Designing a nanobody against a mycobacterial NTF2 family protein

How can a binder cover hydrophobic side chains that sit among charged and polar ones? Burying the first kind usually pays, while taking water from the second costs energy unless a new partner replaces it. This site, on a nuclear transport factor 2 family protein from Mycobacterium avium complex, mixes both across helices, strands and loops. Every structure and verdict here is a model's prediction, and none comes from an experiment.

The target, possibly one domain of the protein: MNRDLVLSALKRHRELFNAGDRDRWLANLADEPVLEEPVGSAVRRGWEHFAQIFDVVHLTPGLRLPEPDIVVVSGREAAISFKAPAGTDRLTDVVEIFTVGDDGRIAGVRTFIDPEALPT

The starting nanobody: QVQLQESGGGLVQAGGSLRLSCAASGSISRFDILGWYRQAPGKEREQVAGINSDGSTDYADSVKGRFTISRDNDTVYLQMNSLKPEDTAVYYCAAVEYLGDNIFEFYLYWGQGTQVTVSS

A model of the two together, with the target as the first chain:
């Protein structure tokens, strides 16, 4: 079922990332995964930027992918929410839309961040 | 463009020490995160150590207690003590510059790598 396929893909994505398993985390991506992070910025295609995110986060002391607060599955897509750091002492809500391919691999990620919540 | 240059690699016997250095083509104070990755033959690149601009650090479990990351105004260092043959790898300096406090937008820079070989 699409729901089980999508939920399994999300679970693998989070668990492999947090385990630091670079090889299997990247193998859980489609051949040409699409990233828009944050939505409104440049769309990136291919696994290379996902690998850069993996490397950056794992250089960052104490940072990991949290369990989502909300998970909504529709077809081969899921919307999740979680809280992420926004500056030194603050958390902000993040919503991500995942697209999962027929083979259960992550095909796309779109990350929504309220621009008013970001320092600039 | 930012250029990162590693130095201090070489051949050392098990139980020995090496100190790696990484300098940028400017001040390293501009970077939010500095760190070290390594890649052994036939393996994926793995995190070794990272240091934030506030001085907080993180280490891979395999090097805790043996390796120390540090920095001054010009250079980031990796002190490697009690070296083991499994520490043999190319060591890469990495630097992260965030665009504001937006952790989802960044530049990631890599050095050329320096070979560390630990003989038994």
């Amino acid at each position: 079922m699409n729901r089980d396929l999508v939920l399994s893909a999300l679970k693998r994505h989070r668990e492999l990332f947090n385990a630091g398993d670079r090889d299997r985390w990247l193998a859980n991506l489609a051949d040409e995964p699409v990233l828009e992070e944050p939505v409104g910025s440049a769309v990136r295609r291919g696994w290379e930027h996902f690998a850069q995110i993996f490397d950056v986060v794992h250089l960052t002391p104490g940072l990991r992918l949290p369990e989502p607060d909300i998970v909504v599955v529709s077809g081969r897509e899921a919307a999740i929410s979680f809280k992420a750091p926004a500056g030194t002492d603050r958390l902000t809500d993040v919503v991500e839309i995942f697209t999962v391919g027929d083979d259960g691999r992550i095909a796309g990620v779109r990350t929504f961040i309220d621009p008013e919540a970001l320092p600039t | 463009q930012v250029q990162l240059q590693e130095s201090g690699g070489g051949l050392v016997q098990a139980g020995g020490s090496l100190r790696l250095s990484c300098a940028a083509s400017g001040s390293i104070s501009r970077f939010d995160i500095l760190g070290w990755y390594r890649q052994a033959p036939g393996k994926e690149r793995e995190q070794v150590a990272g240091i934030n601009s506030d001085g907080s650090t993180d280490y891979a479990d395999s090097v805790k207690g043996r390796f120390t990351i540090s920095r001054d105004n010009d250079t980031v260092y990796l002190q490697m003590n009690s070296l083991k043959p499994e520490d043999t790898a190319v060591y890469y300096c990495a630097a992260v510059e965030y665009l504001g406090d937006n952790i989802f937008e960044f530049y990631l820079y890599w050095g050329q790598g320096t070979q560390v070989t630990v003989s038994s």

Numbering runs sequentially along each chain and follows no antibody scheme. At the start, the binder's CDR3 loop lays Val96, Tyr98, Phe106 and Leu108 against target Val56, in a helix, while its Phe104 reaches target Glu37, Thr111 and Ile113. CDR1 meets target Leu59 and Thr60, CDR2 meets target Pro61, and the framework adds a hydrogen bond and a salt bridge. Every mutation is in the binder, and each candidate is compared with the parent, the best design so far.

1. Problem: What does Ile103Phe do in CDR3? Solution: It ranks about level with the parent and is not kept. Isoleucine has no stable target contact and phenylalanine only grazes target Pro85, so the ring probably buries little extra surface.

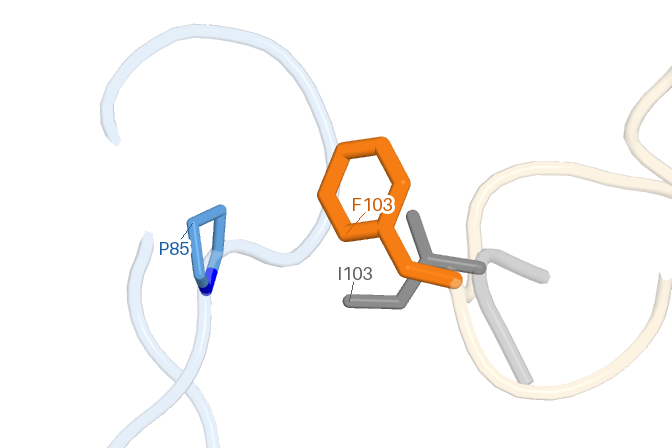
Ile103Phe beside target Pro85, with the old side chain gray, the new one orange and target residues blue. The close-ups each come from a single predicted structure, whose polar contacts are dashed; the description keeps to bonds found in a majority of the models.

2. Problem: How does Ser56Gly fare in CDR2? Solution: The calculation shows no real preference, and the parent stays. Serine and glycine both just brush target Pro61, which suggests that the hydroxyl contributes little.

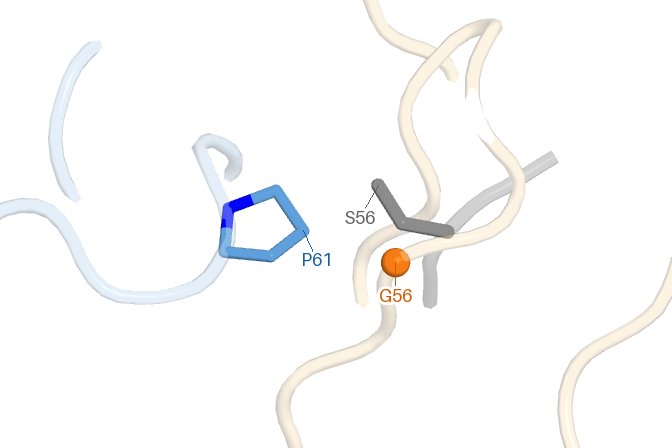
Ser56Gly beside target Pro61.

3. Problem: What follows from Ser56Asn/Tyr98Phe/Asp101Asn, spanning CDR2 and CDR3? Solution: This candidate outperforms the parent in silico and replaces it. Asn56 rests against target Pro61, which serine only brushes. Phe98 keeps the contact with target Val56 without a hydroxyl, and Asn101 keeps that with target Pro119 without a charge. Closer packing or easier burial beside nonpolar residues could explain the gain, but no mutation is tested alone.

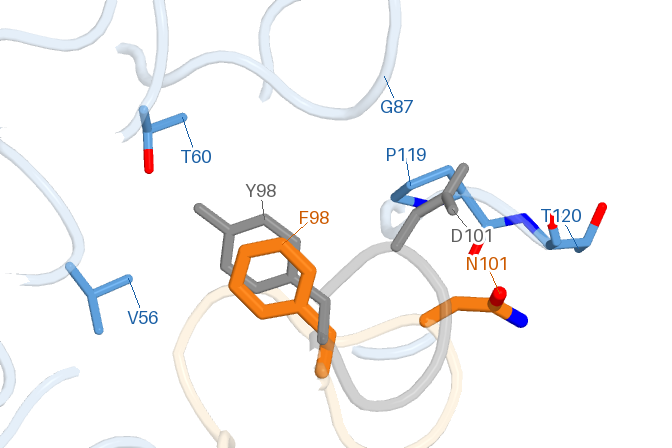
Tyr98Phe/Asp101Asn with target Val56, Pro119 and Thr120.

4. Problem: Where does Asp58Asn/Asn102Asp/Phe106Tyr, in CDR2 and CDR3, rank? Solution: It is strongly disfavored by the calculation, which finds no reliable binding arrangement. In the parent, Asp58 touches target Pro61 and forms a salt bridge with target Arg64, Asn102 meets target Leu118, and Phe106 covers target Gln52, Ile53 and Val56. Losing the ion pair, or placing a charge or hydroxyl beside hydrophobic residues, could each be responsible.

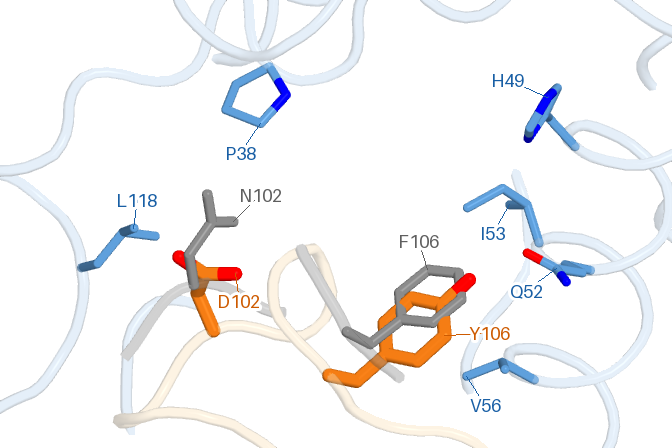
Asn102Asp/Phe106Tyr with target Gln52, Ile53, Val56 and Leu118.

5. Problem: What happens with Leu108Gly in CDR3? Solution: It underperforms by a wide margin in silico and cannot be placed confidently on the target. Leucine lies against target Gln52 and Val56. Glycine removes that side chain and frees the backbone, so both packing and loop shape may suffer.

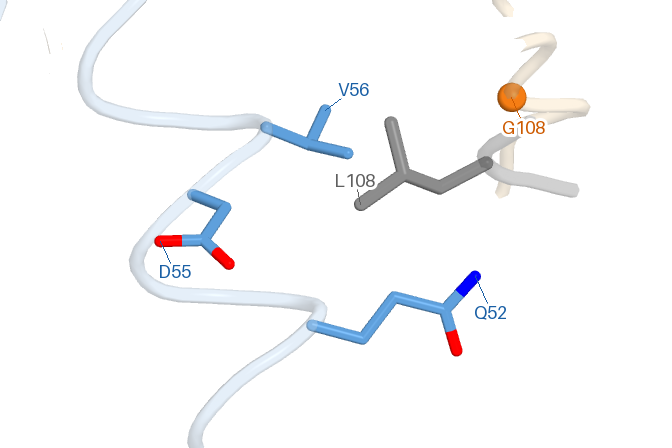
Leu108Gly with target Gln52, Asp55 and Val56.

6. Problem: How does Ile33Gln/Phe104Arg, in CDR1 and CDR3, compare? Solution: The calculation heavily disfavors it, leaving the complex uncertain. The parent's Ile33 contacts target Leu59 and Thr60, and its Phe104 contacts target Glu37 and Ile113. Arginine might seem a natural partner for that glutamate, but burying it near isoleucine may be costly. The glutamine could share the blame.

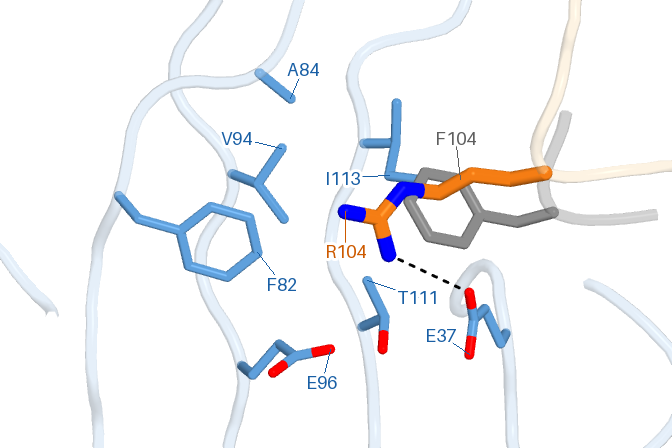
Phe104Arg with target Glu37, Val94, Thr111 and Ile113.

7. Problem: What comes of Asn52Tyr/Leu108Phe, which puts rings in CDR2 and CDR3? Solution: The pair greatly underperforms in silico, and no dependable pose emerges. In the parent, Asn52 skims target Pro61 while Leu108 fits against target Gln52 and Val56. Either ring may be too bulky for its position.

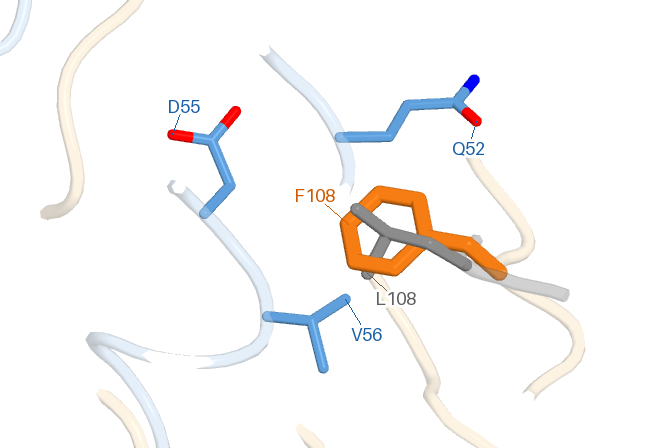
Leu108Phe with target Gln52, Asp55 and Val56.

8. Problem: What is the effect of Asn56Ser/Phe98Ile, in CDR2 and CDR3? Solution: The ranking hardly moves, and the parent stands. Ser56 retains only a glancing contact with target Pro61, and Ile98 gives up the ring's contact with target Val56. Neither contact seems essential, which hints, without proving it, that Asp101Asn matters in candidate 3.

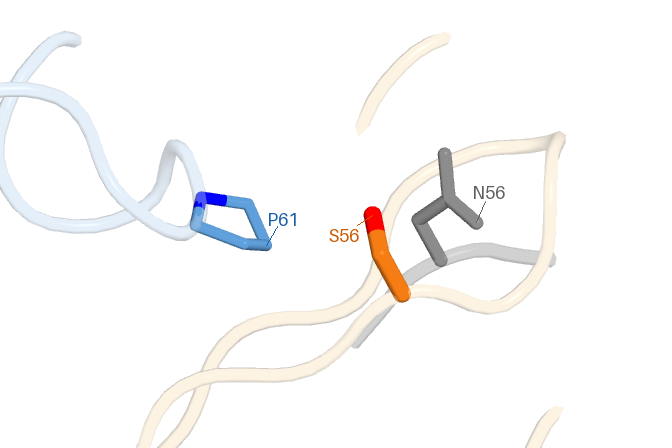
Asn56Ser beside target Pro61.

9. Problem: How does CDR3 respond to Asn101Gln/Phe106Lys? Solution: The candidate is sharply disfavored by the calculation and has no trustworthy placement. The parent's Asn101 meets target Pro119, and its Phe106 covers target Gln52, Ile53 and Val56. Trading a ring for a charge on this largely hydrophobic patch is the likelier cause, although the longer amide is not ruled out.

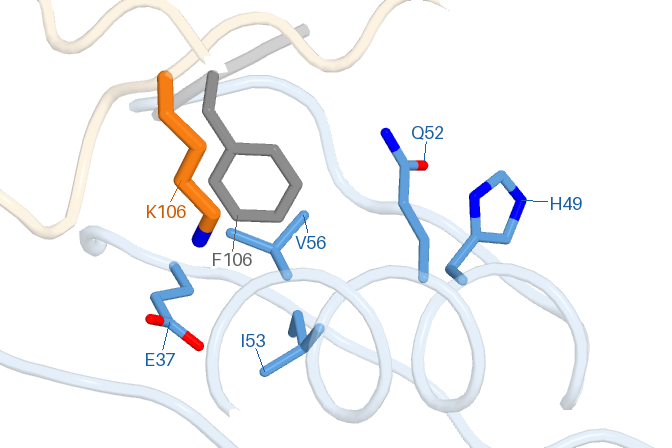
Phe106Lys with target Gln52, Ile53 and Val56.

10. Problem: What does Gly100Asn/Phe106Trp do in the same loop? Solution: It is favored by the calculation and becomes the parent. Trp106 covers target Gln52, Ile53 and Val56, as phenylalanine does, and Asn100 lightly touches target Pro119 and Thr120 where glycine has no lasting contact. Phe98 loses its contact with target Val56. The broader indole plausibly covers the helix better, but the two mutations are not separated.

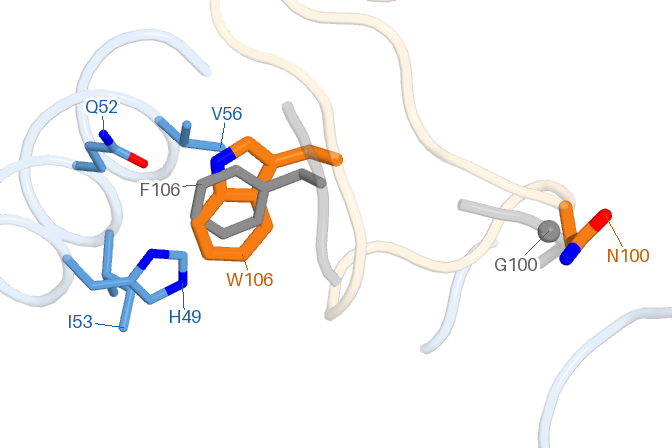
Gly100Asn/Phe106Trp with target His49, Gln52, Ile53 and Val56.

11. Problem: Where does Phe104Trp, also in CDR3, rank? Solution: It outperforms the parent in silico and is carried forward. Tryptophan keeps the contacts with target Glu37 and Ile113, adds target Val94 and hydrogen-bonds to the backbone of target Pro85. Nearby, Asn100 settles against target Thr120, and Asn102 replaces Asn101 on target Pro119. The gain belongs to this one mutation, probably because indole offers both more surface and an NH donor.

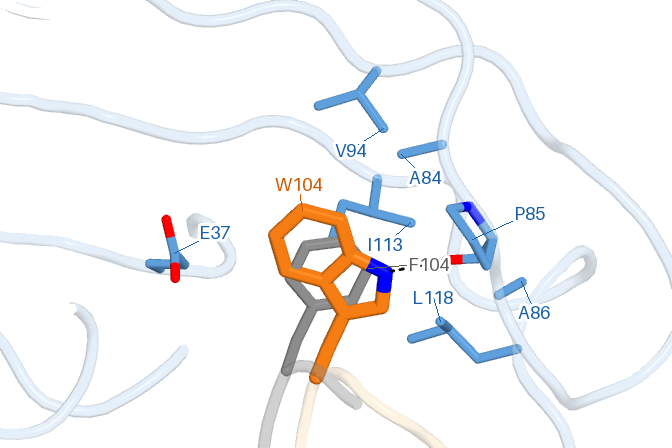
Phe104Trp with target Glu37, Pro85, Val94 and Ile113.

12. Problem: How does Thr57Arg/Asn102Phe, in CDR2 and CDR3, fare? Solution: It underperforms severely in silico. Arg57, like threonine, only grazes target Pro61. Phe102 lies on target Ile113 and Leu118 instead of target Pro119, and Asn100 loses its packing against target Thr120. The ring may disturb how CDR3 sits, though a cost from the new charge is also possible.

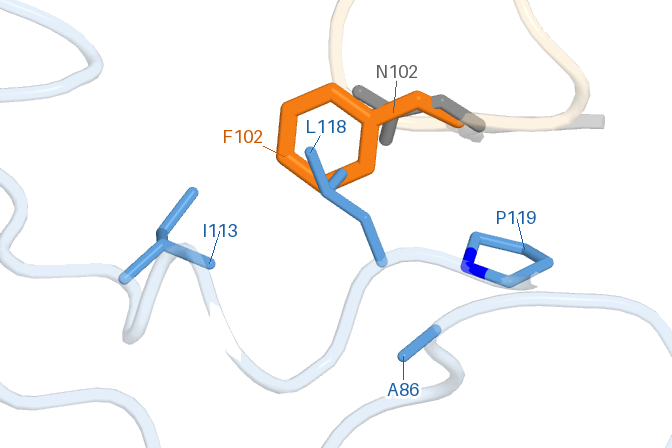
Asn102Phe with target Ile113, Leu118 and Pro119.

13. Problem: What does Ile103Phe do in the current CDR3? Solution: It roughly ties with the parent and is left behind. Isoleucine now contacts target Pro85 and Ala86. Phenylalanine adds target Gly87 and a backbone-to-backbone hydrogen bond with target Ala86, but framework Gln47 loses its hydrogen bond and packing with target His58. These changes may cancel.

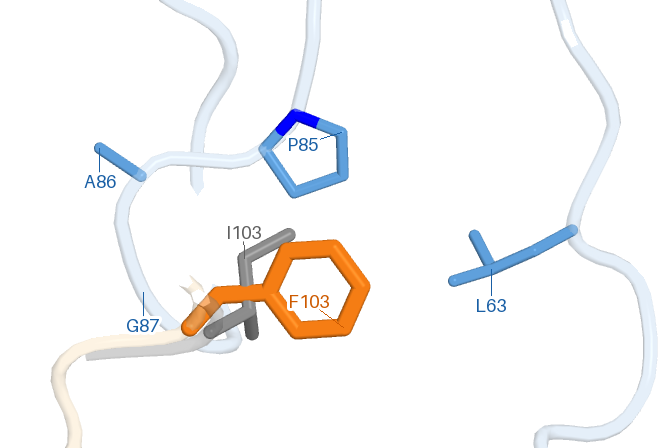
Ile103Phe with target Pro85, Ala86 and Gly87.

14. Problem: What follows from Leu108Val in CDR3? Solution: The calculation strongly disfavors it. Valine still meets target Gln52 and Val56, so local contacts do not explain the drop. Elsewhere, binder Gln47 lets go of target His58 and binder Arg45 nears the like-charged target Arg22. These shifts may outweigh new contacts of Asn101 with target Pro119 and Trp104 with target Ala84.

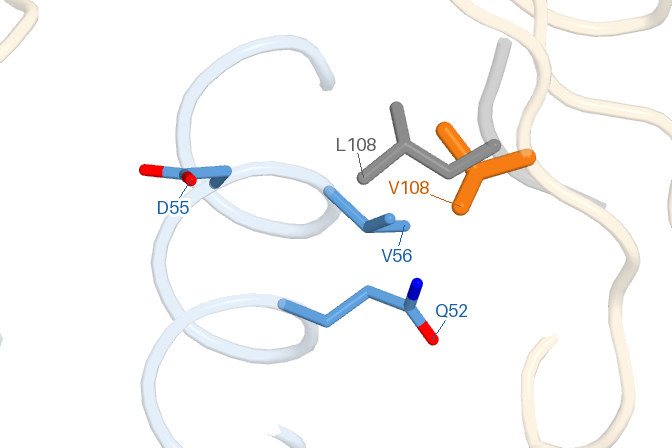
Leu108Val with target Gln52, Asp55 and Val56.

15. Problem: How does CDR1 take Leu34Trp/Gly35Phe? Solution: The computed result is about even, so the parent remains. Both original residues skim target Leu59. Trp34 has no consistent contact, whereas Phe35 lies on target Asp55, Val56 and Leu59. The binder shifts: its Ile33 trades target Thr60 for target Val56, and its Tyr37 hydrogen-bonds to the side chain of target Asp55 instead of the backbone. The interface seems rearranged without net benefit.

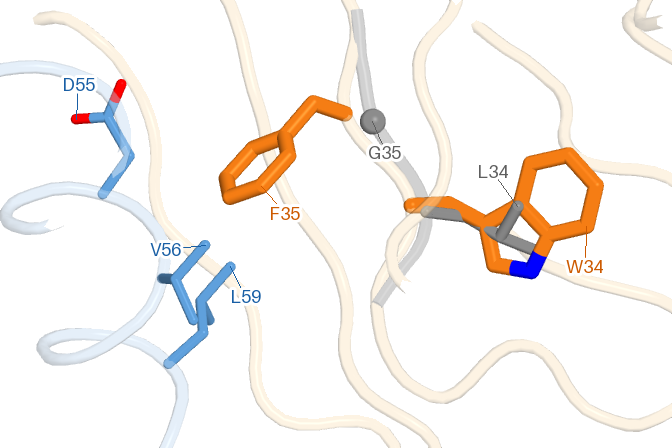
Leu34Trp/Gly35Phe with target Asp55, Val56 and Leu59, the old binder superposed on the new pose.

16. Problem: What is the effect of Thr57Val in CDR2? Solution: The calculation is essentially indifferent, and threonine stays. Both side chains make only marginal contact with target Pro61, so swapping a hydroxyl for a methyl probably buries little.

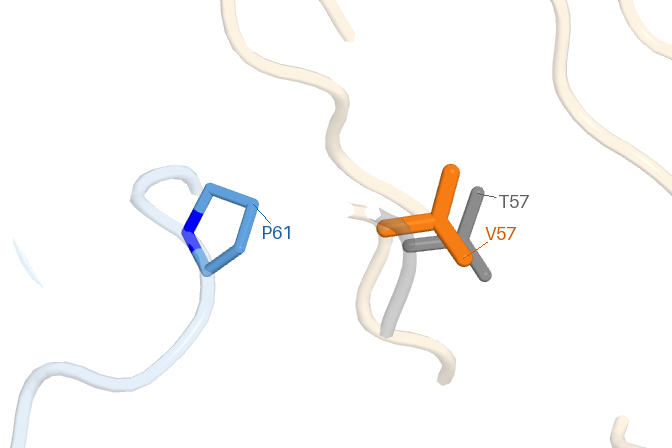
Thr57Val beside target Pro61.

17. Problem: What happens with Gly50Arg in CDR2? Solution: It underperforms the parent in silico. Arginine presses on target Leu59 and Pro61, which glycine scarcely reaches, and hydrogen-bonds to the backbone of target His58. Binder Val96 also gains target Leu59. However, framework Tyr37 loses its hydrogen bond and packing with target Asp55, and framework Gln47 its packing with target His58. The long side chain apparently displaces more than it supplies.

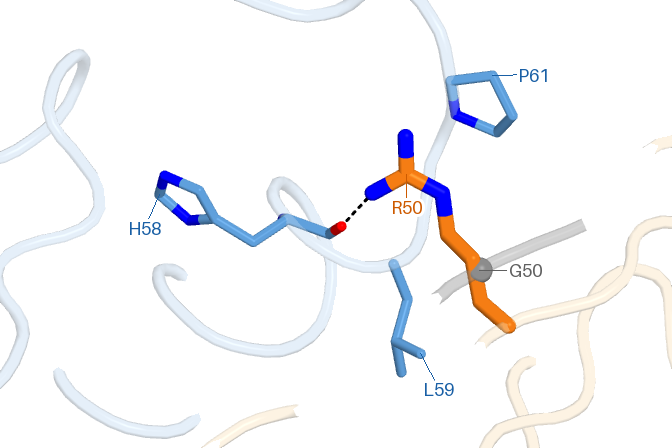
Gly50Arg with target His58, Leu59 and Pro61.

18. Problem: How does Ile33Arg/Gly35Ala, in CDR1, compare? Solution: It about matches the parent in silico and is not adopted. Arg33 keeps the contacts with target Leu59 and Thr60 and adds a hydrogen bond to that leucine's backbone, while Ala35, like glycine, only brushes the leucine. Perhaps offsetting the new bond, binder Tyr37 releases target Asp55, and binder Glu44 loses its salt bridge with target Arg22.

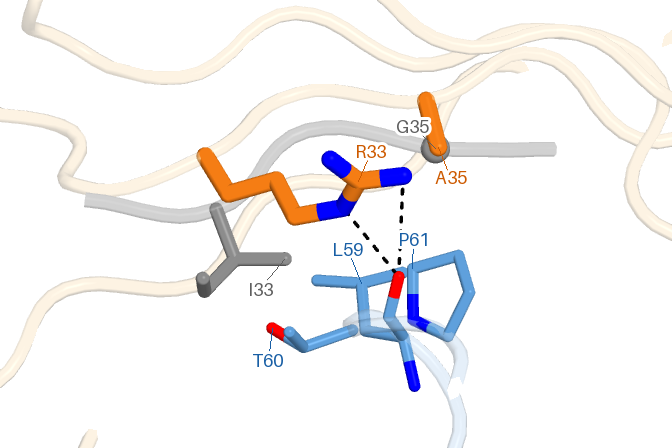
Ile33Arg/Gly35Ala with target Leu59, Thr60 and Pro61.

The best design overall is candidate 11, carrying Ser56Asn/Tyr98Phe/Gly100Asn/Asp101Asn/Phe104Trp/Phe106Trp. It far outperforms the starting nanobody in silico, and its interface is predicted with moderate confidence.

Its sequence: QVQLQESGGGLVQAGGSLRLSCAASGSISRFDILGWYRQAPGKEREQVAGINSDGNTDYADSVKGRFTISRDNDTVYLQMNSLKPEDTAVYYCAAVEFLNNNIWEWYLYWGQGTQVTVSS

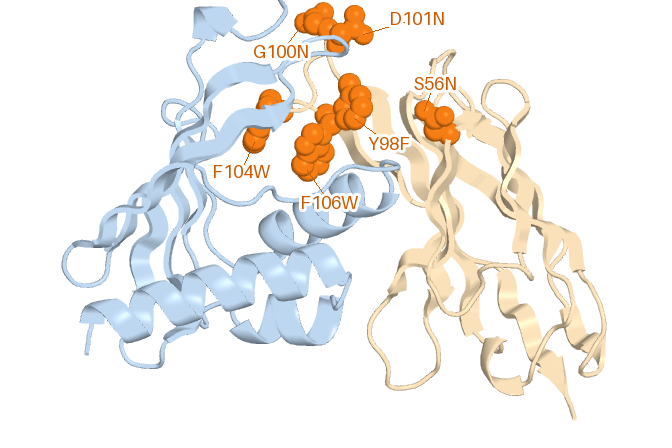
The final complex, with the target pale blue, the binder pale orange and side chains that differ from the start as orange spheres.

The predictions favor a CDR3 that sets large hydrophobic side chains on two patches. At binder position 104 they prefer tryptophan, which lies against target Glu37, Val94 and Ile113 and bonds to the backbone of target Pro85. On the target helix around Gln52, Ile53 and Val56, they favor binder Trp106, tested only together with Asn100, and binder Leu108, where even valine is far worse. The best design also has neutral asparagines at positions 100 to 102, near the target's tail, while positions 56, 98 and 103 tolerate the alternatives tried.

The predictions also appear to favor preserving the framework contacts: Tyr37 with target Asp55, Gln47 with target His58, and Glu44 with target Arg22. Candidates that add contacts at their expense do no better. The mutations most clearly disfavored are smaller residues at binder position 108 and arginine at 50. Positive charge at 104 or 106, tyrosine at 106, phenylalanine at 108, and aspartate or phenylalanine at 102 also look risky, though each appears only alongside other mutations.